# Antibody Fv variants against an anti-sigma factor antagonist

The target is an anti-sigma factor antagonist from Actinomycetes.

Target sequence: MELSLATRVVAAHTVLEVGGEVDVYTAPKLRERIGELLESGVTAVVVDLARVDFMDSTGLGVLVGAQRRARTAGATFGVVCSRESLLKIFRITALDQVLPLYPSVDAATAS

Starting Fv: VH: QVQLVQSGAEVKKPGASVKVSCKASGYTFDYHLMHWVRQAPGQGLEWMGYIDPYDGDTKYHQNFKDRVTMTRDTSISTAYMELSRLRSDDTAVYYCARLRALTSGGRIEDYWGQGTTVTVSS VL: DIVMSQSPSSLSASVGDRVTITCKSSQSIYDEVLRVNRLAWYQQKPGKSPKLLIYWADTLASGVPDRFSGSGSGTDFTLTISSLQPEDFATYYCQQSGKGYTFGQGTKLEIK

Structure prediction before any mutation:
């Protein structure tokens, strides 16, 4: 399954729209794109998972790593997710301890 | 701010059941697990299980799985723990908790209810 | 099930002492996705809810004084209080959250 990545700016946040599947084959592209955003000096990153159909442990690890890189760079980091299958994974794996979760881009960018 | 407010103290006889409520506020109730922990007088903390408030799915510690039922009502952001076939050694304080919550400042905090004392005596 | 063993079960100490409490899990509690050891330390005073001191084995929770520190990895973990204060006399629990959320049996710290 192909991974789609697109960026846009909403209320001084850089929103990375992610679509498709995030697994061992596609996760490196996601990791690289987030790294490029942080290196470019953006101070507020939102990863929008609304169009993500599937995410494995490699994809989860990329999100954890991205949050930590953003913290080190002094940038804020948020994740938009309303898909129950992913939210369930986040709750039972305890990723809600490291990933700020929002139901919508509007909620994530309201600060 | 996050608050967990529990129902009041209960006195029960052996063989009865007790249902403790925990009303949550200050966060999206169905995004995060709700845990239940008890503590008998003079004893340690004992994890009983959790409920996923979104779908009602539960995980119970083996010591309680035959007698505990955890439920919730998302319309009022309230979790429930019911313990059946009570024995005298079920006398304890029962807590609800949201464990390791990520705050807006990026730090981890726990939120615990005030505790509900359940006394089981003949 | 992961069994958590604390040592000692109780100890007496004076204000200003350095105190260590250990906790051993029956299996590793390292989380490969979170990349942390899922070990917490709690303080509890009589009649109060437990207070989180340390999470992920070595990270101070919000508002916790820096005389508290945590260390360890895999299965062996230590809570240290570098200079005991009067308000530190309490019972301390470790808790694993790698598989279930089980507590150690507790360590009661009393004033000598």
């Amino acid at each position: 399954m192909e991974l789609s990545l697109a960026t846009r700016v909403v209320a001084a946040h850089t929103v990375l729209e992610v679509g498709g599947e995030v697994d061992v084959y596609t996760a490196p592209k996601l990791r690289e794109r987030i790294g490029e955003l942080l290196e470019s000096g953006v101070t507020a990153v939102v990863v929008d998972l609304a169009r993500v159909d599937f995410m494995d442990s490699t994809g989860l690890g990329v999100l954890v790593g991205a949050q930590r890189r953003a913290r080190t760079a002094g940038a804020t980091f948020g994740v938009v997710c309303s898909r129950e299958s992913l939210l369930k994974i986040f709750r039972i794996t305890a990723l809600d301890q490291v990933l700020p979760l929002y139901p919508s881009v509007d909620a994530a960018t309201a600060s | 701010q996050v608050q967990l407010v529990q129902s009041g103290a209960e006195v029960k006889k052996p063989g009865a059941s007790v249902k403790v409520s925990c009303k949550a506020s200050g966060y999206t109730f169905d995004y995060h697990l709700m845990h239940w922990v008890r503590q008998a007088p003079g004893q340690g903390l004992e994890w009983m299980g959790y409920i996923d408030p979104y779908d009602g799915d539960t995980k119970y510690h083996q010591n309680f799985k035959d007698r505990v039922t955890m439920t919730r009502d998302t319309s009022i952001s309230t979790a429930y723990m019911e313990l059946s076939r009570l024995r005298s050694d079920d006398t304890a304080v029962y807590y609800c908790a949201r464990l390791r919550a990520l705050t807006s400042g990026g730090r981890i905090e726990d939120y615990w209810g005030q505790g509900t004392t359940v006394t089981v005596s003949s | 099930d992961i069994v958590m063993s604390q040592s000692p079960s109780s100890l007496s100490a004076s204000v200003g002492d350095r105190v260590t409490i250990t906790c051993k899990s029956s299996q590793s509690i390292y989380d490969e996705v979170l990349r942390v050891n899922r070990l917490a330390w709690y303080q509890q005073k009589p009649g109060k809810s437990p207070k989180l001191l340390i999470y992920w084995a070595d990270t101070l929770a919000s508002g916790v004084p820096d005389r508290f520190s945590g260390s360890g990895s895999g299965t062996d973990f230590t809570l240290t209080i570098s200079s005991l204060q009067p308000e530190d006399f309490a019972t301390y629990y470790c808790q694993q959250s790698g598989k279930g959320y089980t507590f150690g049996q507790g360590t009661k710290l009393e004033i000598k």

The structures and all effects on binding come from computational prediction, and none is measured. Numbering is sequential along each chain; H: and L: mark the antibody's heavy and light chains, and target residues have no prefix.

## H:His32→Asn

Replacing H:His32 in CDR-H1 with asparagine is predicted to be neutral. Histidine lies against Asp96 and hydrogen-bonds to it, whereas asparagine only grazes Arg91. The backbone hydrogen bond from H:Asp30 to Arg91 and the contact of H:Tyr31 with Leu87 also disappear, suggesting that these interactions are dispensable here. The starting design remains the current lead.

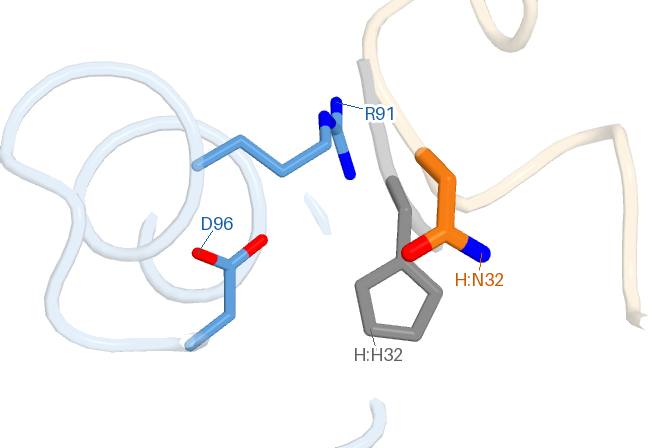
H:His32→Asn, with the old side chain in gray, the new one in orange, and target residues Arg91 and Asp96 in blue. Only one of the repeated predictions is pictured each time, with dashes for its possible hydrogen bonds; a bond that most other predictions lack is treated as absent in the text.

## L:Val33→Ile

Predicted binding is stronger with L:Val33→Ile in CDR-L1. Valine rests on Leu60; isoleucine keeps that contact and also reaches Ser57. Its extra carbon probably covers more of this helical surface while preserving valine's branching next to the backbone. This candidate becomes the current lead.

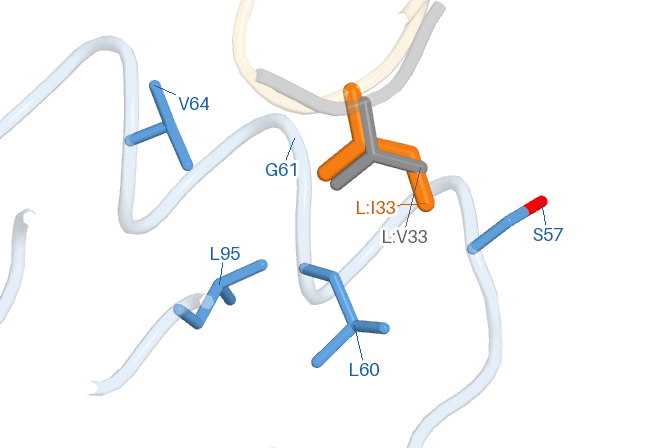
L:Val33→Ile beside Ser57, Leu60, Gly61, Val64 and Leu95.

## H:Asp30→Thr

The CDR-H1 replacement H:Asp30→Thr is predicted to be highly beneficial. Both residues hydrogen-bond to Arg91 through their backbone, and the only new feature is a like-charge approach between H:Asp52 and Glu84, so the contacts do not explain the gain. Removing a negative charge may suit the local electrostatics. The replacement is carried forward with L:Ile33.

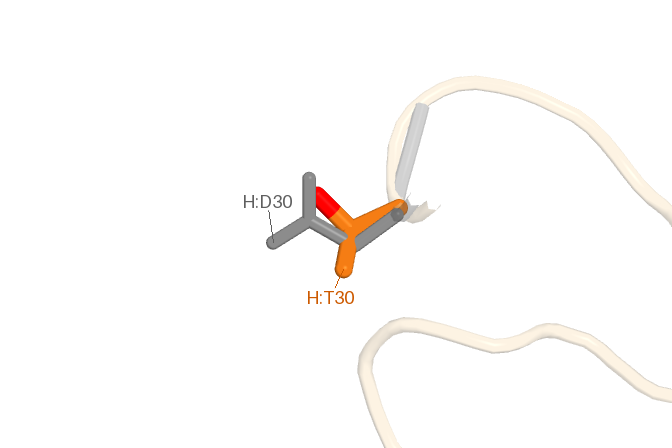
H:Asp30→Thr, with no target residue near enough to be drawn.

## L:Ile33→Leu

Exchanging L:Ile33 for leucine is predicted to be harmless, with no clear benefit. Leucine retains Leu60 but trades Ser57 for Thr93 and Leu95, and H:Asp55 no longer sits close to Glu84. The two isomers appear to offer comparable hydrophobic packing on slightly different surfaces. The current lead keeps isoleucine.

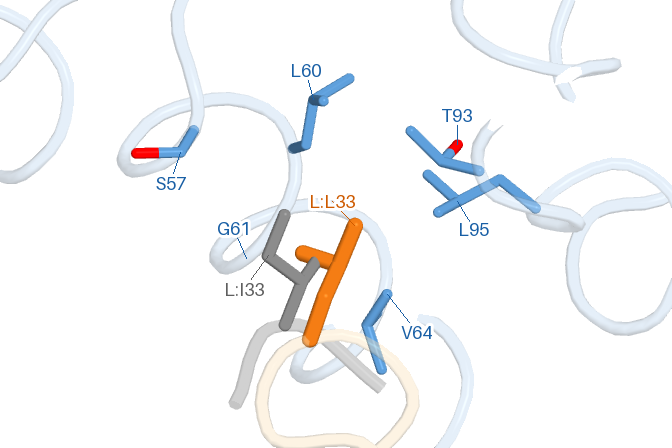
L:Ile33→Leu among target residues including Ser57, Leu60, Thr93 and Leu95.

## L:Arg38→Leu

In CDR-L1, L:Arg38→Leu is predicted to destabilize the complex severely. Arginine brushes Thr93, Ala94 and Gln97, while leucine makes no persistent contact with the target. The penalty arises even though H:Asp52 and H:Asp55 both lose their proximity to the like-charged Glu84. Arginine's long reach and polar tip may matter more than its light contacts suggest, and it is retained.

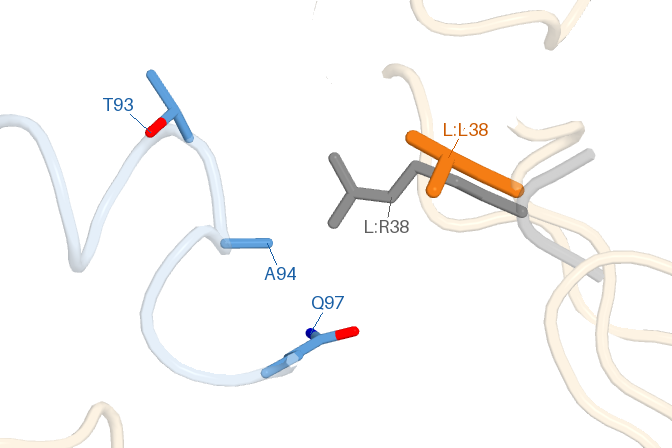
L:Arg38→Leu opposite Thr93, Ala94 and Gln97.

## H:Leu99→Lys

The candidate carrying H:Leu99→Lys in CDR-H3 has much weaker predicted binding. Leucine scarcely reaches Gln97; lysine presses against it, and H:Leu102 loses its own contact with that residue. A new hydrogen bond from L:Arg38 to the Thr93 backbone does not compensate. A charge in place of a hydrophobic side chain may be costly to bury or may unsettle the loop. The current lead is unchanged.

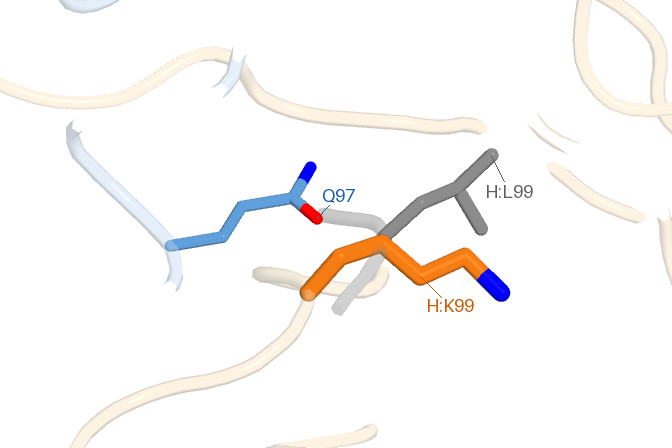
H:Leu99→Lys next to Gln97.

## L:Leu34→Trp

Tryptophan in place of L:Leu34 in CDR-L1 is predicted to be strongly deleterious. The backbone hydrogen bond to Arg68 survives, but packing shifts from Ala94 and Leu95 to Leu95 and Val98. The adjacent L:Ile33 loses Ser57, while H:Tyr31 gains Pro103. The bulky indole plausibly displaces a loop that sits well with leucine, which stays in the current lead.

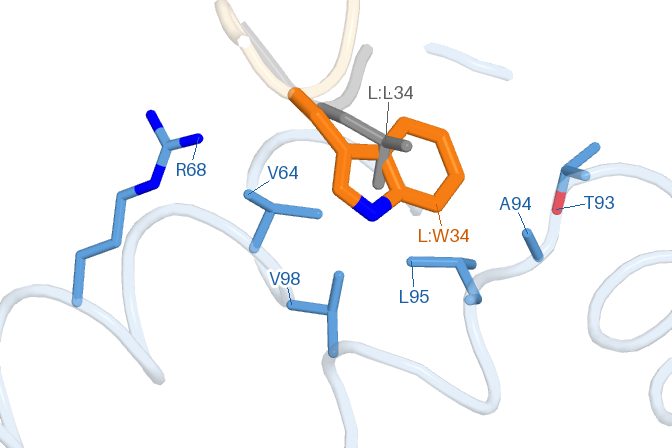
L:Leu34→Trp with nearby residues including Arg68, Ala94, Leu95 and Val98.

## H:Asp52→Thr

H:Asp52→Thr, in CDR-H2, is predicted to be very harmful. Aspartate forms salt bridges with Lys88 and Arg91, which apparently outweigh its closeness to Glu84. The threonine candidate cannot be placed reliably on the target, so its contacts are unknown. Loss of the carboxylate that pairs with both basic residues is the likely cause, and the replacement is dropped.

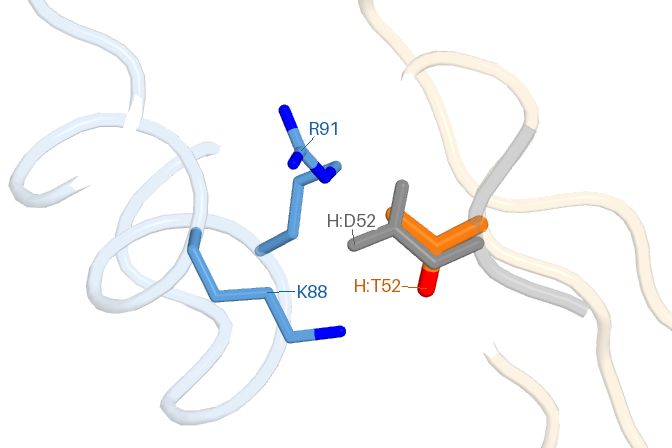
H:Asp52→Thr laid onto the current lead's pose, near Lys88 and Arg91.

## H:Leu102→Met

Predicted binding is weaker when methionine replaces H:Leu102 in CDR-H3. Leucine spans Gln97, Val98, Leu99 and Pro100, and methionine keeps all but Gln97. Contacts appear elsewhere, including a hydrogen bond from L:Tyr101 to Gln97 and a backbone hydrogen bond from L:Arg35 to Arg68, without offsetting the loss. Branched leucine may fit this stretch better than flexible methionine, and it is kept.

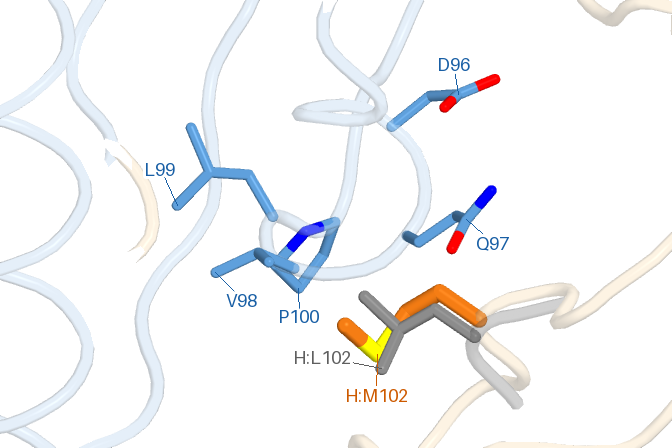
H:Leu102→Met along the target segment from Asp96 to Pro100.

## L:Leu34→Tyr

With L:Leu34→Tyr, the complex is predicted to be greatly destabilized. Tyrosine keeps the backbone bond to Arg68, lies against Val64, Leu95 and Val98, and hydrogen-bonds to the backbone of Thr93, Ala94 and Leu95. As with tryptophan, however, packing against Ala94 is lost and L:Ile33 leaves Ser57. Accommodating an aromatic ring seems to cost more than the added contacts return. The candidate is set aside.

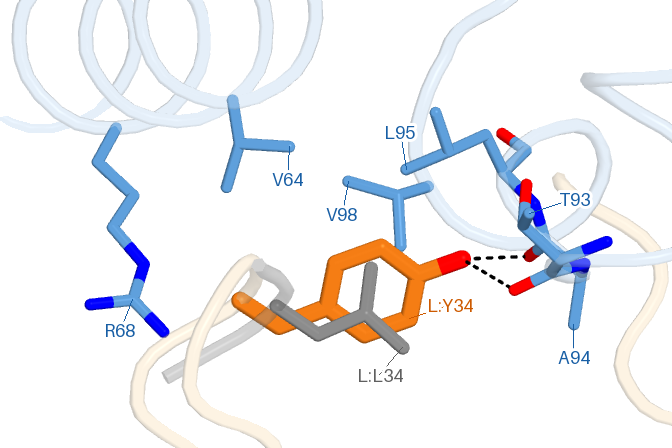
L:Leu34→Tyr with Val64, Arg68, Thr93, Ala94, Leu95 and Val98.

## L:Arg38→Lys

The replacement L:Arg38→Lys is predicted to be highly deleterious. Lysine still skims Thr93 and Ala94 but, like leucine, lacks arginine's faint contact with Gln97. Positive charge alone therefore appears insufficient. The length or shape of the arginine side chain may be needed, although such small contact changes do not account for the size of the effect. Arginine stays.

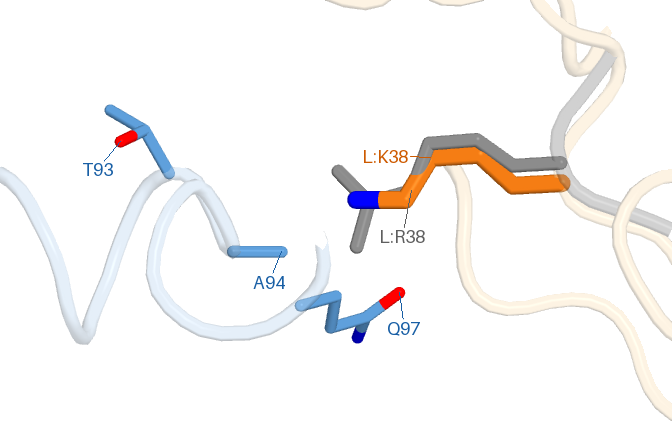
L:Arg38→Lys beside Thr93, Ala94 and Gln97.

## H:Tyr54→Val

Changing H:Tyr54 in CDR-H2 to valine is predicted to be harmful. Both side chains contact Glu84, and valine also meets Arg91, while H:Asp52 and H:Asp55 are no longer close to Glu84. These changes look favorable and leave the outcome unexplained; the broad tyrosine ring may provide a better packing surface. The current lead retains tyrosine.

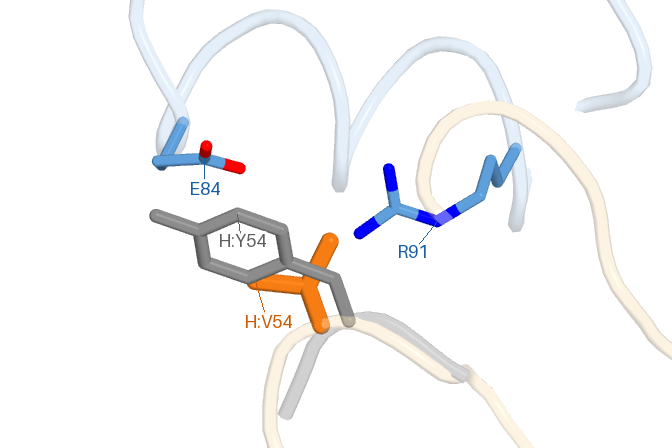
H:Tyr54→Val near Glu84 and Arg91.

## H:Tyr31→Arg

In CDR-H1, H:Tyr31→Arg is predicted to stabilize the complex. Tyrosine hydrogen-bonds to the Cys81 backbone and contacts Leu87 and Leu101, whereas arginine keeps only Leu87. H:Thr30 loses its bond to Arg91 and H:His32 leaves Asp96, while L:Trp56 gains contact with Gln97. The improvement is not evident from these contacts, though it might reflect added positive charge near acidic target residues. This candidate becomes the current lead.

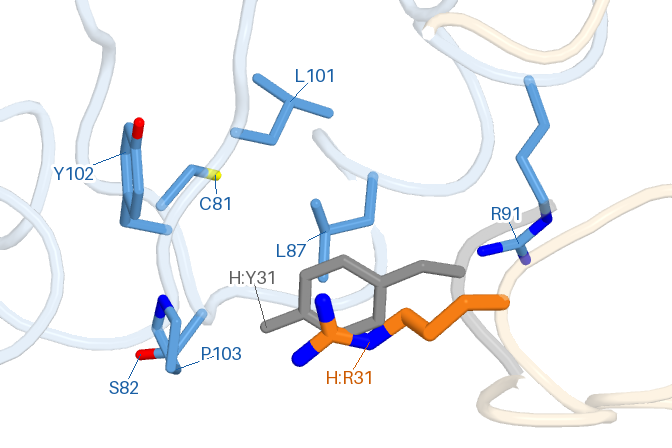
H:Tyr31→Arg among target residues including Cys81, Leu87, Arg91 and Leu101.

## H:Asp52→Pro

Predicted binding is far weaker with H:Asp52→Pro. In the current lead, aspartate still bridges Lys88 and Arg91; with proline, no dependable bound arrangement emerges. Proline may also distort the loop, but the similar result with threonine points to the missing negative charge as a shared cause. Aspartate is retained.

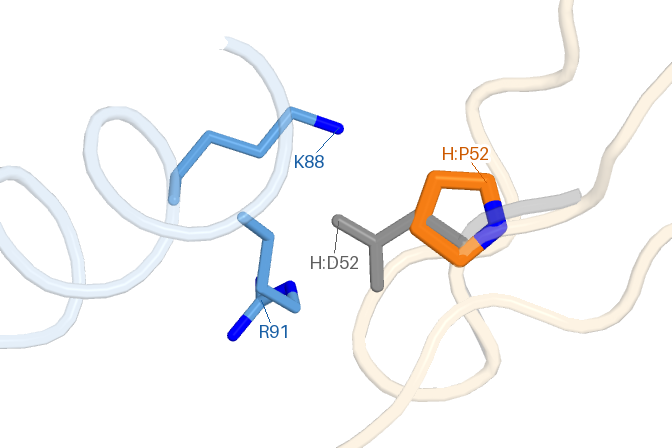
H:Asp52→Pro superimposed on the current lead's pose, with Lys88 and Arg91.

## L:Leu34→Tyr in the H:Arg31 background

Made in the current lead that now contains H:Arg31, L:Leu34→Tyr is again predicted to be very harmful. Tyrosine preserves the Arg68 backbone bond and the Leu95 contact but exchanges Ala94 for Val64. L:Arg38 gains a hydrogen bond to the Thr93 backbone, and L:Trp56 loses Gln97. Every aromatic candidate at this position gives up packing against Ala94, consistent with a site better shaped for leucine. The replacement is not adopted.

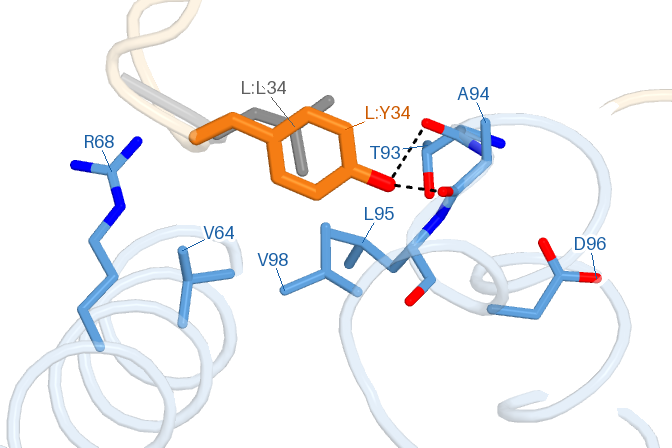
L:Leu34→Tyr with surrounding residues including Val64, Arg68, Ala94 and Leu95.

## The design with L:Val33→Ile, H:Asp30→Thr and H:Tyr31→Arg

The best design of the series combines these three replacements. Its predicted binding is much stronger than that of the starting Fv, and its interface is modelled with confidence.

Final Fv: VH: QVQLVQSGAEVKKPGASVKVSCKASGYTFTRHLMHWVRQAPGQGLEWMGYIDPYDGDTKYHQNFKDRVTMTRDTSISTAYMELSRLRSDDTAVYYCARLRALTSGGRIEDYWGQGTTVTVSS VL: DIVMSQSPSSLSASVGDRVTITCKSSQSIYDEILRVNRLAWYQQKPGKSPKLLIYWADTLASGVPDRFSGSGSGTDFTLTISSLQPEDFATYYCQQSGKGYTFGQGTKLEIK

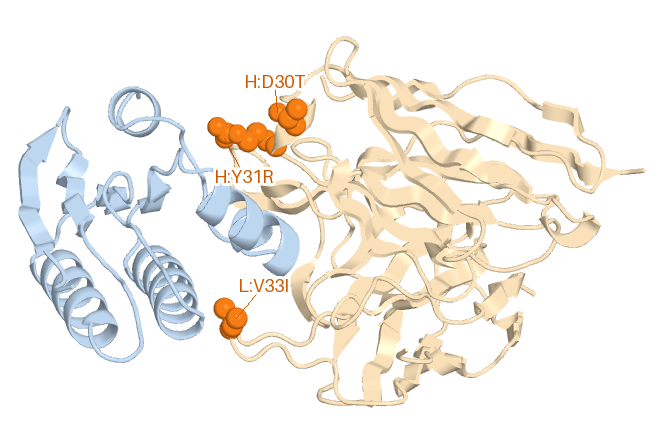
The whole final complex, with the target in pale blue, the binder in pale orange and the side chains that differ from the start as orange spheres.

## What the predictions favor against this target

The predictions favor acidic side chains facing Lys88 and Arg91. H:Asp52 pairs with both, H:Asp55 and H:Asp57 add salt bridges to Lys88, and H:Leu33 lies against Arg91. Beside Glu84, H:Tyr54 is preferred to valine. In CDR-H1, neutral H:Thr30 is much preferred to aspartate, and H:Arg31, on Leu87, is preferred to tyrosine, although contacts explain neither preference.

The more hydrophobic surfaces favor branched aliphatic residues: isoleucine or leucine at L:33 against Leu60, L:Leu34 against Ala94 and Leu95, and H:Leu102 across Gln97, Val98 and Pro100. H:Arg100, H:Ile108 and L:Trp56 also surround Gln97, but their contributions are untested. L:Arg38 and H:Leu99 are best preserved despite their slight contact with the target.

The predictions argue against removing the carboxylate at H:52, placing an aromatic ring at L:34, introducing lysine at H:99, or assuming that lysine can stand in for L:Arg38 and methionine for H:Leu102. Additional contacts alone are a poor guide to stronger predicted binding on this target.